# Side-chain substitutions in a minibinder against a DUF4595 protein

The target was a DUF4595 domain-containing protein from Flavobacteriaceae.

Target sequence: MKIVLRLFILTIIMTSCKSDFEKNHKDYKLVKEEGVFVEVFDATNVKLTRYTDNNTIYTKNTSFIYSYEHITKNNSKYYFKEDPSIDDWRHSWKFVSADSIDENTIQEVKIEIKEGLKAMIQYDPDYNQTVAQYSYVTKGELSAFNSISGIIENEKNVWMHPPRDKYFRILELNPFPYIQTPFEVGNTWKWNLEIGDSWADKRWLTWKGGIENKYVYEITDKKKIHTVFGTLECYTIDATATSRLGETKLTSFFNTEYGFIELLYTNIDGSKTKLQLDKVVKK

Starting binder: MTEAERVVDEEAKEILRRHPRGDKSARSSAEELVENAARDFGLTLEEAARLVGEALEKNGVKFKR

In silico complex, binder last:
């Protein structure tokens, strides 16, 4: 009796201590899907925070504020504004010369990191992206319109969907902002995307039928860059997208604290789109 | 068919036209549709998610992990 009781008490104590020390198990596995490492959560994990729990840059309630410019093949600079004369909401915009900016001209893209949607777990239990609200802000400081997109951030990679509304639909044919570990000069990675023809726009290119866009990325440099956040060590990432429509490019600067600092797209029509991170606001 | 059902069905078809293979961009487009349907038609998020999920499945939108 006493010996059995002592062994029972010791077993309980050891089990409790072991349980405490093992508390730091991951709530997810990483799976590589079409070139991107994504989280797969245990079916019992229904926490809304699972969409941001692994993030160190794109954390809940943080906003990333970008300025942009469109640069024609002739080096002229443009912005855009809404054009209510066009009935199709997706195409209801027009270019505005940098010399003719007014208070309705879109000047900023604000990316606000949101807590995930509880209903999304019921519908798509495998949903694994950080929810990002994109707001398009005029010179008059009005959020003219907004949309939802996704970011994937984990210990293997950071993948960001670019802005994709109105003028920014041109970016869907470009490489997406994307860095994969190891963060070392010479590292390369690939992914691919099938893109439907509803992204066509006569202002840059029309086509029929889906395309497969194949992306190749390389970290080509690591250097200090002067930014509004101070001097930051950044990785330079050069990317090319290739399809039957042609070739597009993205050069990006990535910092491990602030994320994608600058994005320089070379678009399908030979124009450029530049986004510059100007401000980060944490609540 | 309700107005909510009609609008959600039309948007599901547009998601398929944008994302023919149900790529990673399709998932965030689906979440946007849930939020818009809930806001625009006075639905709970659960009701909107069910309508969107049914419309996406009916129209053959697939999600890749």
């Amino acid at each position: 009796m006493k010996i059995v009781l002592r062994l029972f008490i010791l077993t309980i104590i050891m089990t409790s201590c072991k349980s405490d020390f093992e508390k730091n198990h991951k709530d997810y596995k990483l799976v590589k899907e079409e070139g991107v490492f994504v989280e797969v959560f245990d079916a019992t994990n229904v926490k809304l925070t699972r969409y941001t729990d692994n993030n160190t840059i794109y954390t809940k309630n943080t906003s990333f504020i970008y300025s942009y410019e469109h640069i024609t093949k002739n080096n002229s600079k443009y912005y855009f504004k809404e054009d209510p004369s066009i009935d199709d909401w997706r195409h209801s915009w027009k270019f505005v010369s940098a010399d003719s900016i007014d208070e309705n001209t879109i000047q900023e893209v604000k990316i606000e990191i949101k807590e995930g949607l509880k209903a999304m777990i019921q519908y798509d239990p495998d949903y694994n992206q950080t929810v990002a609200q994109y707001s398009y802000v005029t010179k008059g400081e009005l959020s003219a319109f907004n949309s939802i997109s996704g970011i994937i951030e984990n210990e293997k990679n950071v993948w960001m969907h670019p802005p994709r509304d109105k003028y920014f639909r041109i970016l869907e044919l470009n490489p997406f902002p994307y860095i994969q570990t190891p963060f070392e000069v010479g590292n390369t990675w690939k992914w691919n995307l099938e893109i439907g023809d509803s992204w066509a726009d006569k202002r840059w290119l029309t086509w029929k039928g889906g395309i497969e866009n194949k992306y190749v990325y390389e970290i080509t440099d690591k250097k200090k860059i002067h930014t509004v956040f101070g001097t930051l060590e950044c990785y330079t990432i050069d990317a090319t997208a290739t399809s039957r429509l042609g070739e597009t490019k993205l050069t990006s600067f990535f910092n491990t604290e602030y994320g994608f600092i600058e994005l320089l797209y070379t678009n399908i029509d030979g124009s450029k789109t530049k986004l510059q991170l100007d401000k980060v606001v944490k609540k | 068919m309700t107005e909510a059902e009609r609008v959600v069905d039309e948007e599901a078809k547009e998601i398929l036209r944008r994302h023919p293979r149900g790529d990673k961009s399709a998932r965030s487009s689906a979440e946007e549709l849930v939020e818009n349907a809930a806001r625009d038609f006075g639905l709970t998020l659960e009701e909107a998610a069910r309508l969107v999920g049914e419309a996406l499945e009916k129209n053959g939108v697939k999600f890749k992990r």

Every structure and effect described here came from a computed prediction of the interface, not from measurement.

## Helix 2 and its surroundings

The first mutant, E31->W with G53->I, was predicted to reduce affinity. In helix 2, the binder's E31 had hydrogen-bonded to target Y127 and rested against L117, V131 and I148, while G53 in helix 3 grazed target Y123. Tryptophan may have fitted the glutamate's site poorly, but the mutant could not be placed reliably, and either substitution could have been responsible.

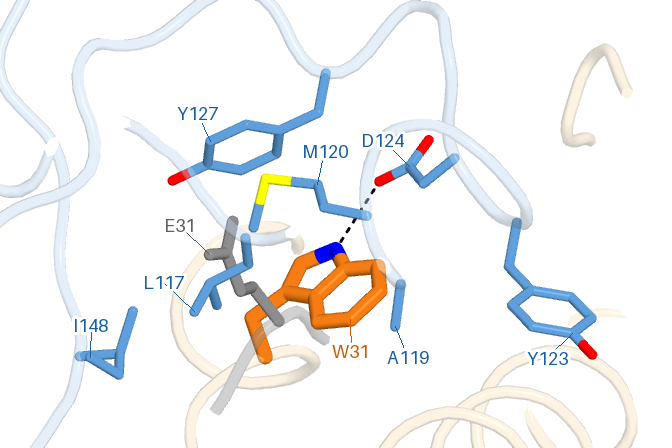
E31->W near target L117, Y127 and I148, with the old side chain gray, the new one orange and target residues blue. Dashes in these pictures mark polar contacts in a single prediction; only those that persist from model to model count as bonds in the text.

Binding was next evaluated for S25->H with L56->F, which hurt it badly in the prediction. The binder's S25 had hydrogen-bonded to target H161 and, through its backbone, R164, while L56 in helix 3 lay against target Y123. Both replacements added bulk, although no dependable pose emerged to confirm crowding.

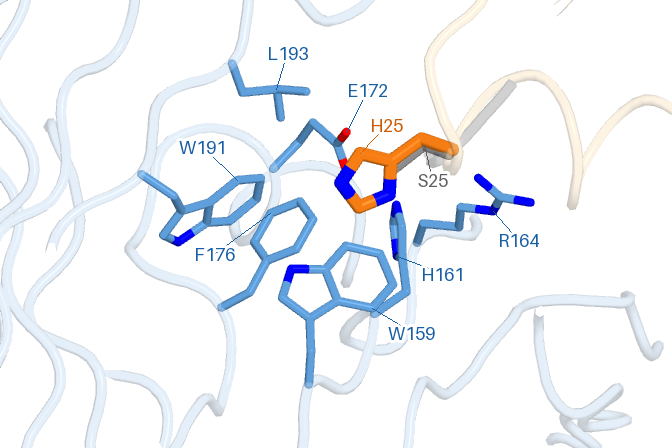
S25->H laid onto the earlier pose, near target H161, R164 and E172.

The computed outcome of R27->E with E46->W was a greatly destabilized complex of uncertain geometry. Binder R27 had formed a salt bridge with target D124 and leaned on Y127, whereas binder E46 only brushed target A119. The charge reversal plausibly turned an attraction into a repulsion.

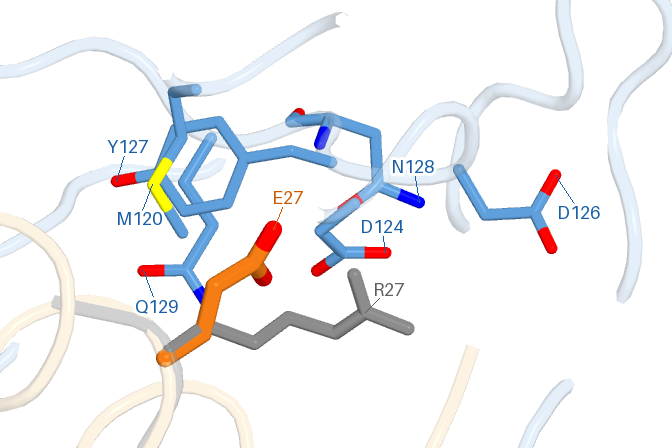
R27->E laid onto the earlier pose, beside target D124, D126 and Y127.

As a variant of the current lead, still the starting design, P20->H with R27->M was a far weaker predicted binder. The binder's loop residue P20 had sat against target E194 and G196. Methionine kept a long side chain at position 27 but lacked the charge to pair with target D124. Without a trustworthy pose, that loss remained only a possible cause.

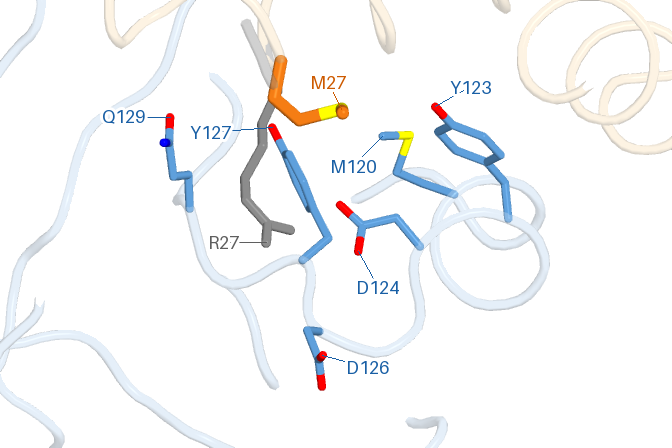
R27->M superimposed on the earlier pose, near target D124 and Y127.

The pair K24->P and S25->D marked a large predicted regression, with no convincing placement on the target. Binder K24 had touched target V36, I152 and W159 and hydrogen-bonded to Q129 and the backbone of E33. Proline has neither lysine's reach nor a backbone NH, so it may have disrupted this network at the start of helix 2.

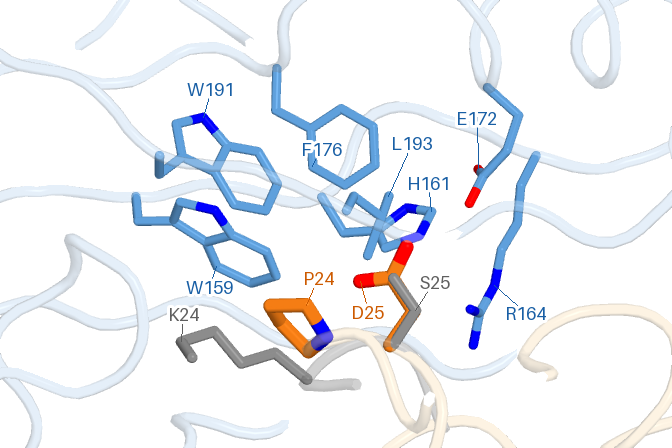
K24->P and S25->D laid onto the earlier pose, with target W159, H161 and R164.

## Helix 1 and the loops

The mutant carrying E14->K and L56->F was expected to bind far worse, and its pose was unresolved. In helix 1, E14 had made a salt bridge with target R90 and a hydrogen bond to S198. Lysine would have faced that arginine with a like charge, though L56->F, now present in two poor mutants, was also suspect.

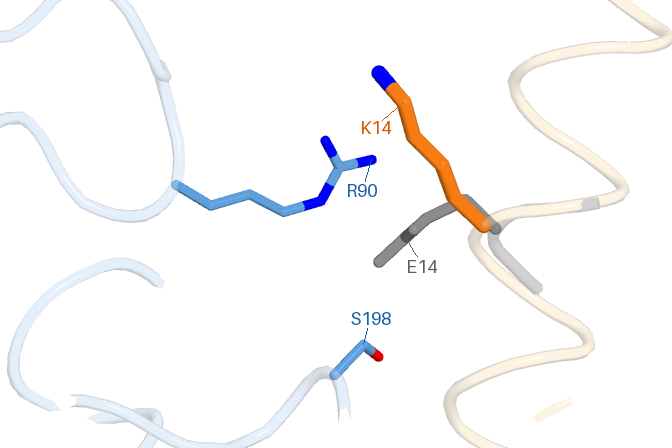
E14->K superimposed on the earlier pose, beside target R90 and S198.

Combining S29->A with F63->W was predicted to reduce affinity sharply. Binder S29 had hydrogen-bonded to target R164, and F63, in the binder's tail, had rested on target Y123 and D124. Alanine removed a hydroxyl and tryptophan needed more room, but the modelled complex was too uncertain to say which mattered.

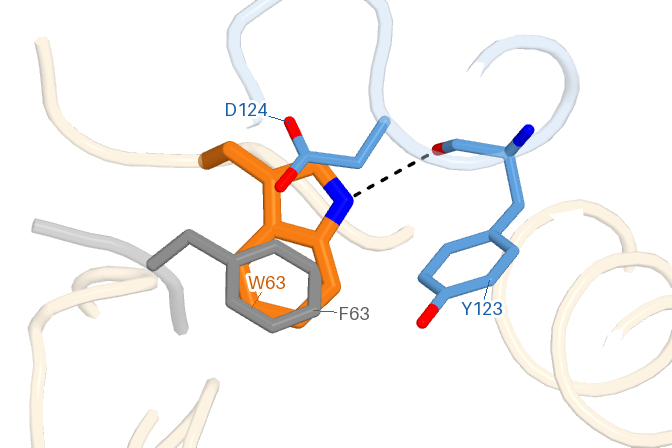
F63->W next to target Y123 and D124.

Binding was then modelled for R18->E with G22->W, which helped greatly. R18 in helix 1 had held a positive charge close to target R90. Glutamate instead formed salt bridges with target R90 and R169 while keeping the contacts with G196 and W199. In the binder's loop, W22 just grazed target D124, where glycine had made no steady contact. Trading repulsion for attraction seemed the likelier explanation, though neither substitution was tried alone. Both were carried forward in the current lead.

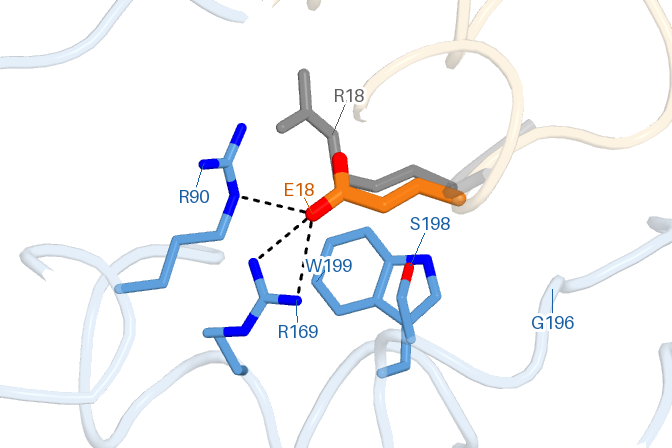
R18->E among target R90, R169, G196 and W199.

## The start of helix 2 and the face of helix 3

The pairing of S25->D with G53->F left the predicted stability of the complex about unchanged. Binder D25 kept the hydrogen bond to target H161 and gained a salt bridge with R164, but sat near the negative E172. Binder F53 covered target M120, Y123 and D124, far more than glycine had reached. Gains and costs may have cancelled. The tolerance of aspartate here also cast suspicion on proline in the earlier K24->P mutant.

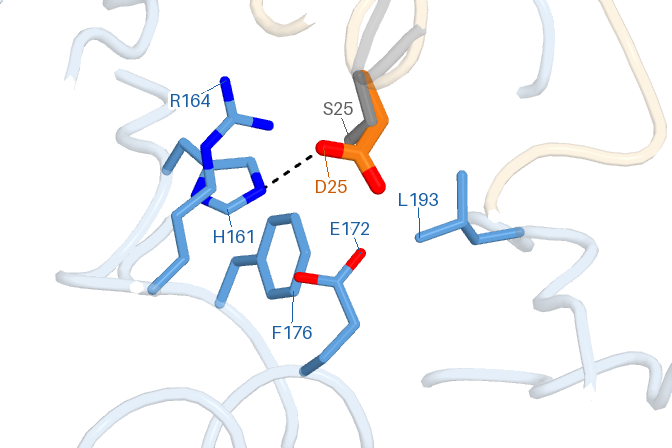
S25->D beside target H161, R164 and E172.

Compared with the current lead, S25->Y with R27->Y was a weaker binder in the prediction. Binder Y25 exchanged serine's hydrogen bonds for contact with target W159, W191 and L193. Binder Y27 still touched target Y127, but offered D124 a hydrogen bond in place of a salt bridge. The aromatic packing apparently did not repay the lost polar interactions.

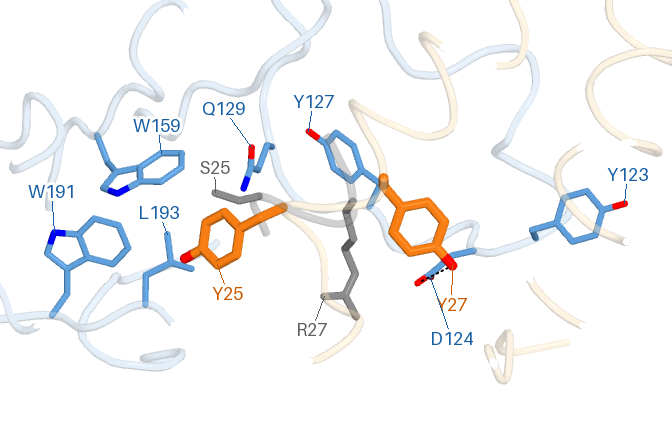
S25->Y and R27->Y with target D124, Y127, W159, W191 and L193.

The pair K24->Q and G53->Y marked a predicted improvement. Like lysine, binder Q24 lay against target I152 and W159, but its amide, which can both donate and accept hydrogen bonds, engaged E33, Q129 and the backbone of D126. Replacing glycine, binder Y53 covered target M120, Y123 and D124 as phenylalanine had, and also hydrogen-bonded to D124. Nearby, binder S25 gained a hydrogen bond to target E172, and binder R27 a salt bridge with target E33. Either substitution could have driven the gain, and both joined the current lead.

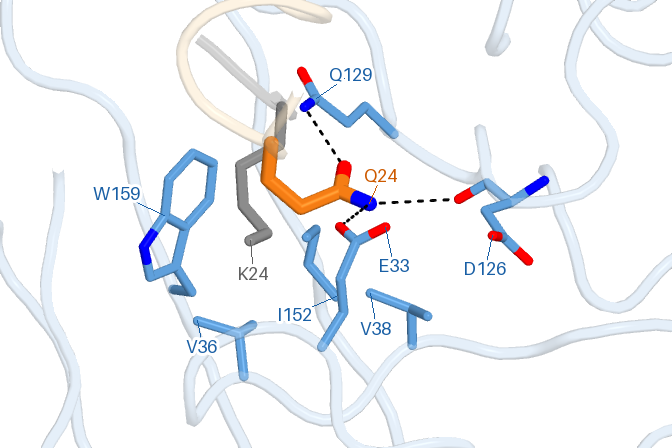
K24->Q among target E33, D126, Q129, I152 and W159.

## From the first loop across helices 2 and 3

The mutant carrying R21->E and L45->F was expected to bind far worse. The binder's loop residue R21 had formed salt bridges with target E34 and E194, whereas glutamate found no lasting contact, plausibly because those acids repelled it. The binder also adopted a different pose: its L45 had skimmed target L117 and A119, but F45 met target Q133, N146, S147 and I148.

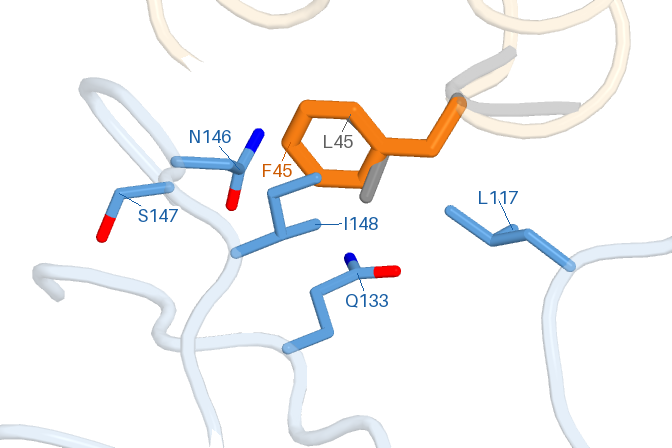
L45->F near target Q133, N146, S147 and I148, with the old binder laid onto the new pose.

Together, S25->L and E46->I were predicted to lower affinity substantially. Binder L25 touched target W159, H161, F176 and L193 but gave up serine's hydrogen bonds to H161 and E172, and its neighbour Q24 lost contacts too. Binder E46 had rested on target A119, while isoleucine only brushed Q122 and Y123. As with tyrosine, extra packing at position 25 seemed a poor trade for hydrogen bonds.

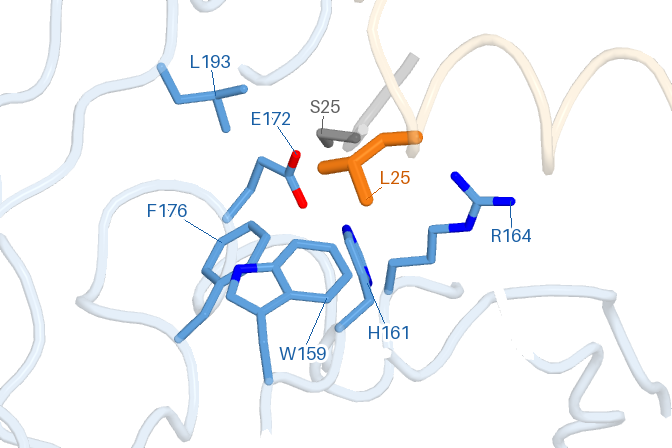
S25->L among target W159, H161, E172, F176 and L193.

Binding was evaluated for S29->D with A30->L, which hurt it in the model. Binder D29 turned a hydrogen bond with target R164 into a salt bridge, and binder L30 pressed against target M120, which alanine had hardly reached. These apparent gains did not explain the result, though losses elsewhere, including hydrogen bonds from binder E14 and W22, may have contributed.

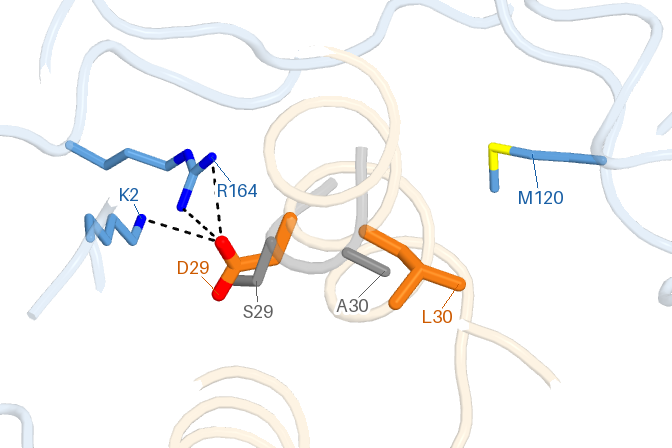
S29->D and A30->L with target M120 and R164.

The computed outcome of E11->L with R50->Y was an about equally stable complex, so the current lead stayed. Leucine gave up binder E11's salt bridge with target R90, while binder Y50 leaned on target Y123 as arginine had. That bridge may have been dispensable, or the tyrosine may have made up for it.

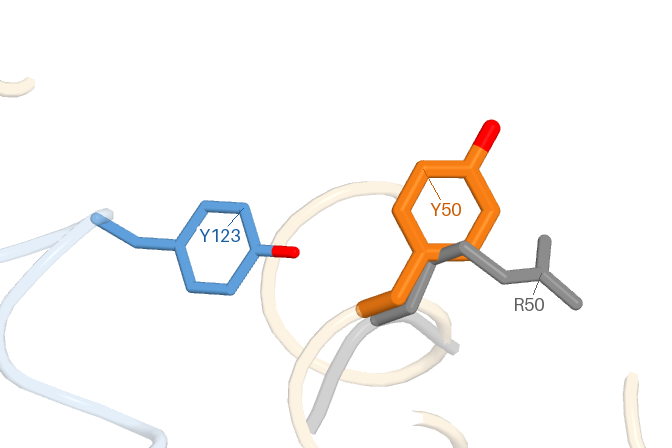
R50->Y beside target Y123.

## The whole interface

The best design carried R18->E, G22->W, K24->Q and G53->Y. It had a confidently modelled interface and was predicted to bind far better than the start.

Final binder: MTEAERVVDEEAKEILREHPRWDQSARSSAEELVENAARDFGLTLEEAARLVYEALEKNGVKFKR

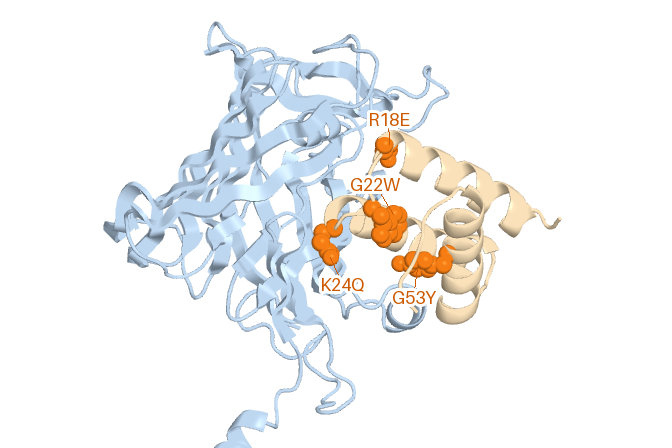
The final complex, with the target pale blue, the binder pale orange and side chains that differ from the start as orange spheres.

Because substitutions came in pairs, preferences at single positions remained inferences. The predictions favored charges matched to each patch of the target: glutamate at binder positions 14 and 18 near target R90, and arginine at binder positions 21 and 27, facing the target's acidic E34 and E194 and its E33 and D124, respectively.

In helix 2, they favored glutamine at 24, a small polar residue such as serine at 25, and keeping S29 and E31 for their hydrogen bonds. In helix 3, tyrosine at 53 suited the target's M120, Y123 and D124, while binder positions 11 and 50 appeared more forgiving.

The predictions argued against removing the arginine at 21 or 27, putting positive charge at 14 or 18, or placing proline at 24 or a bulky residue at 25. Added bulk fared best where it replaced glycine, as with W22 and Y53, and so cost no existing side-chain interaction.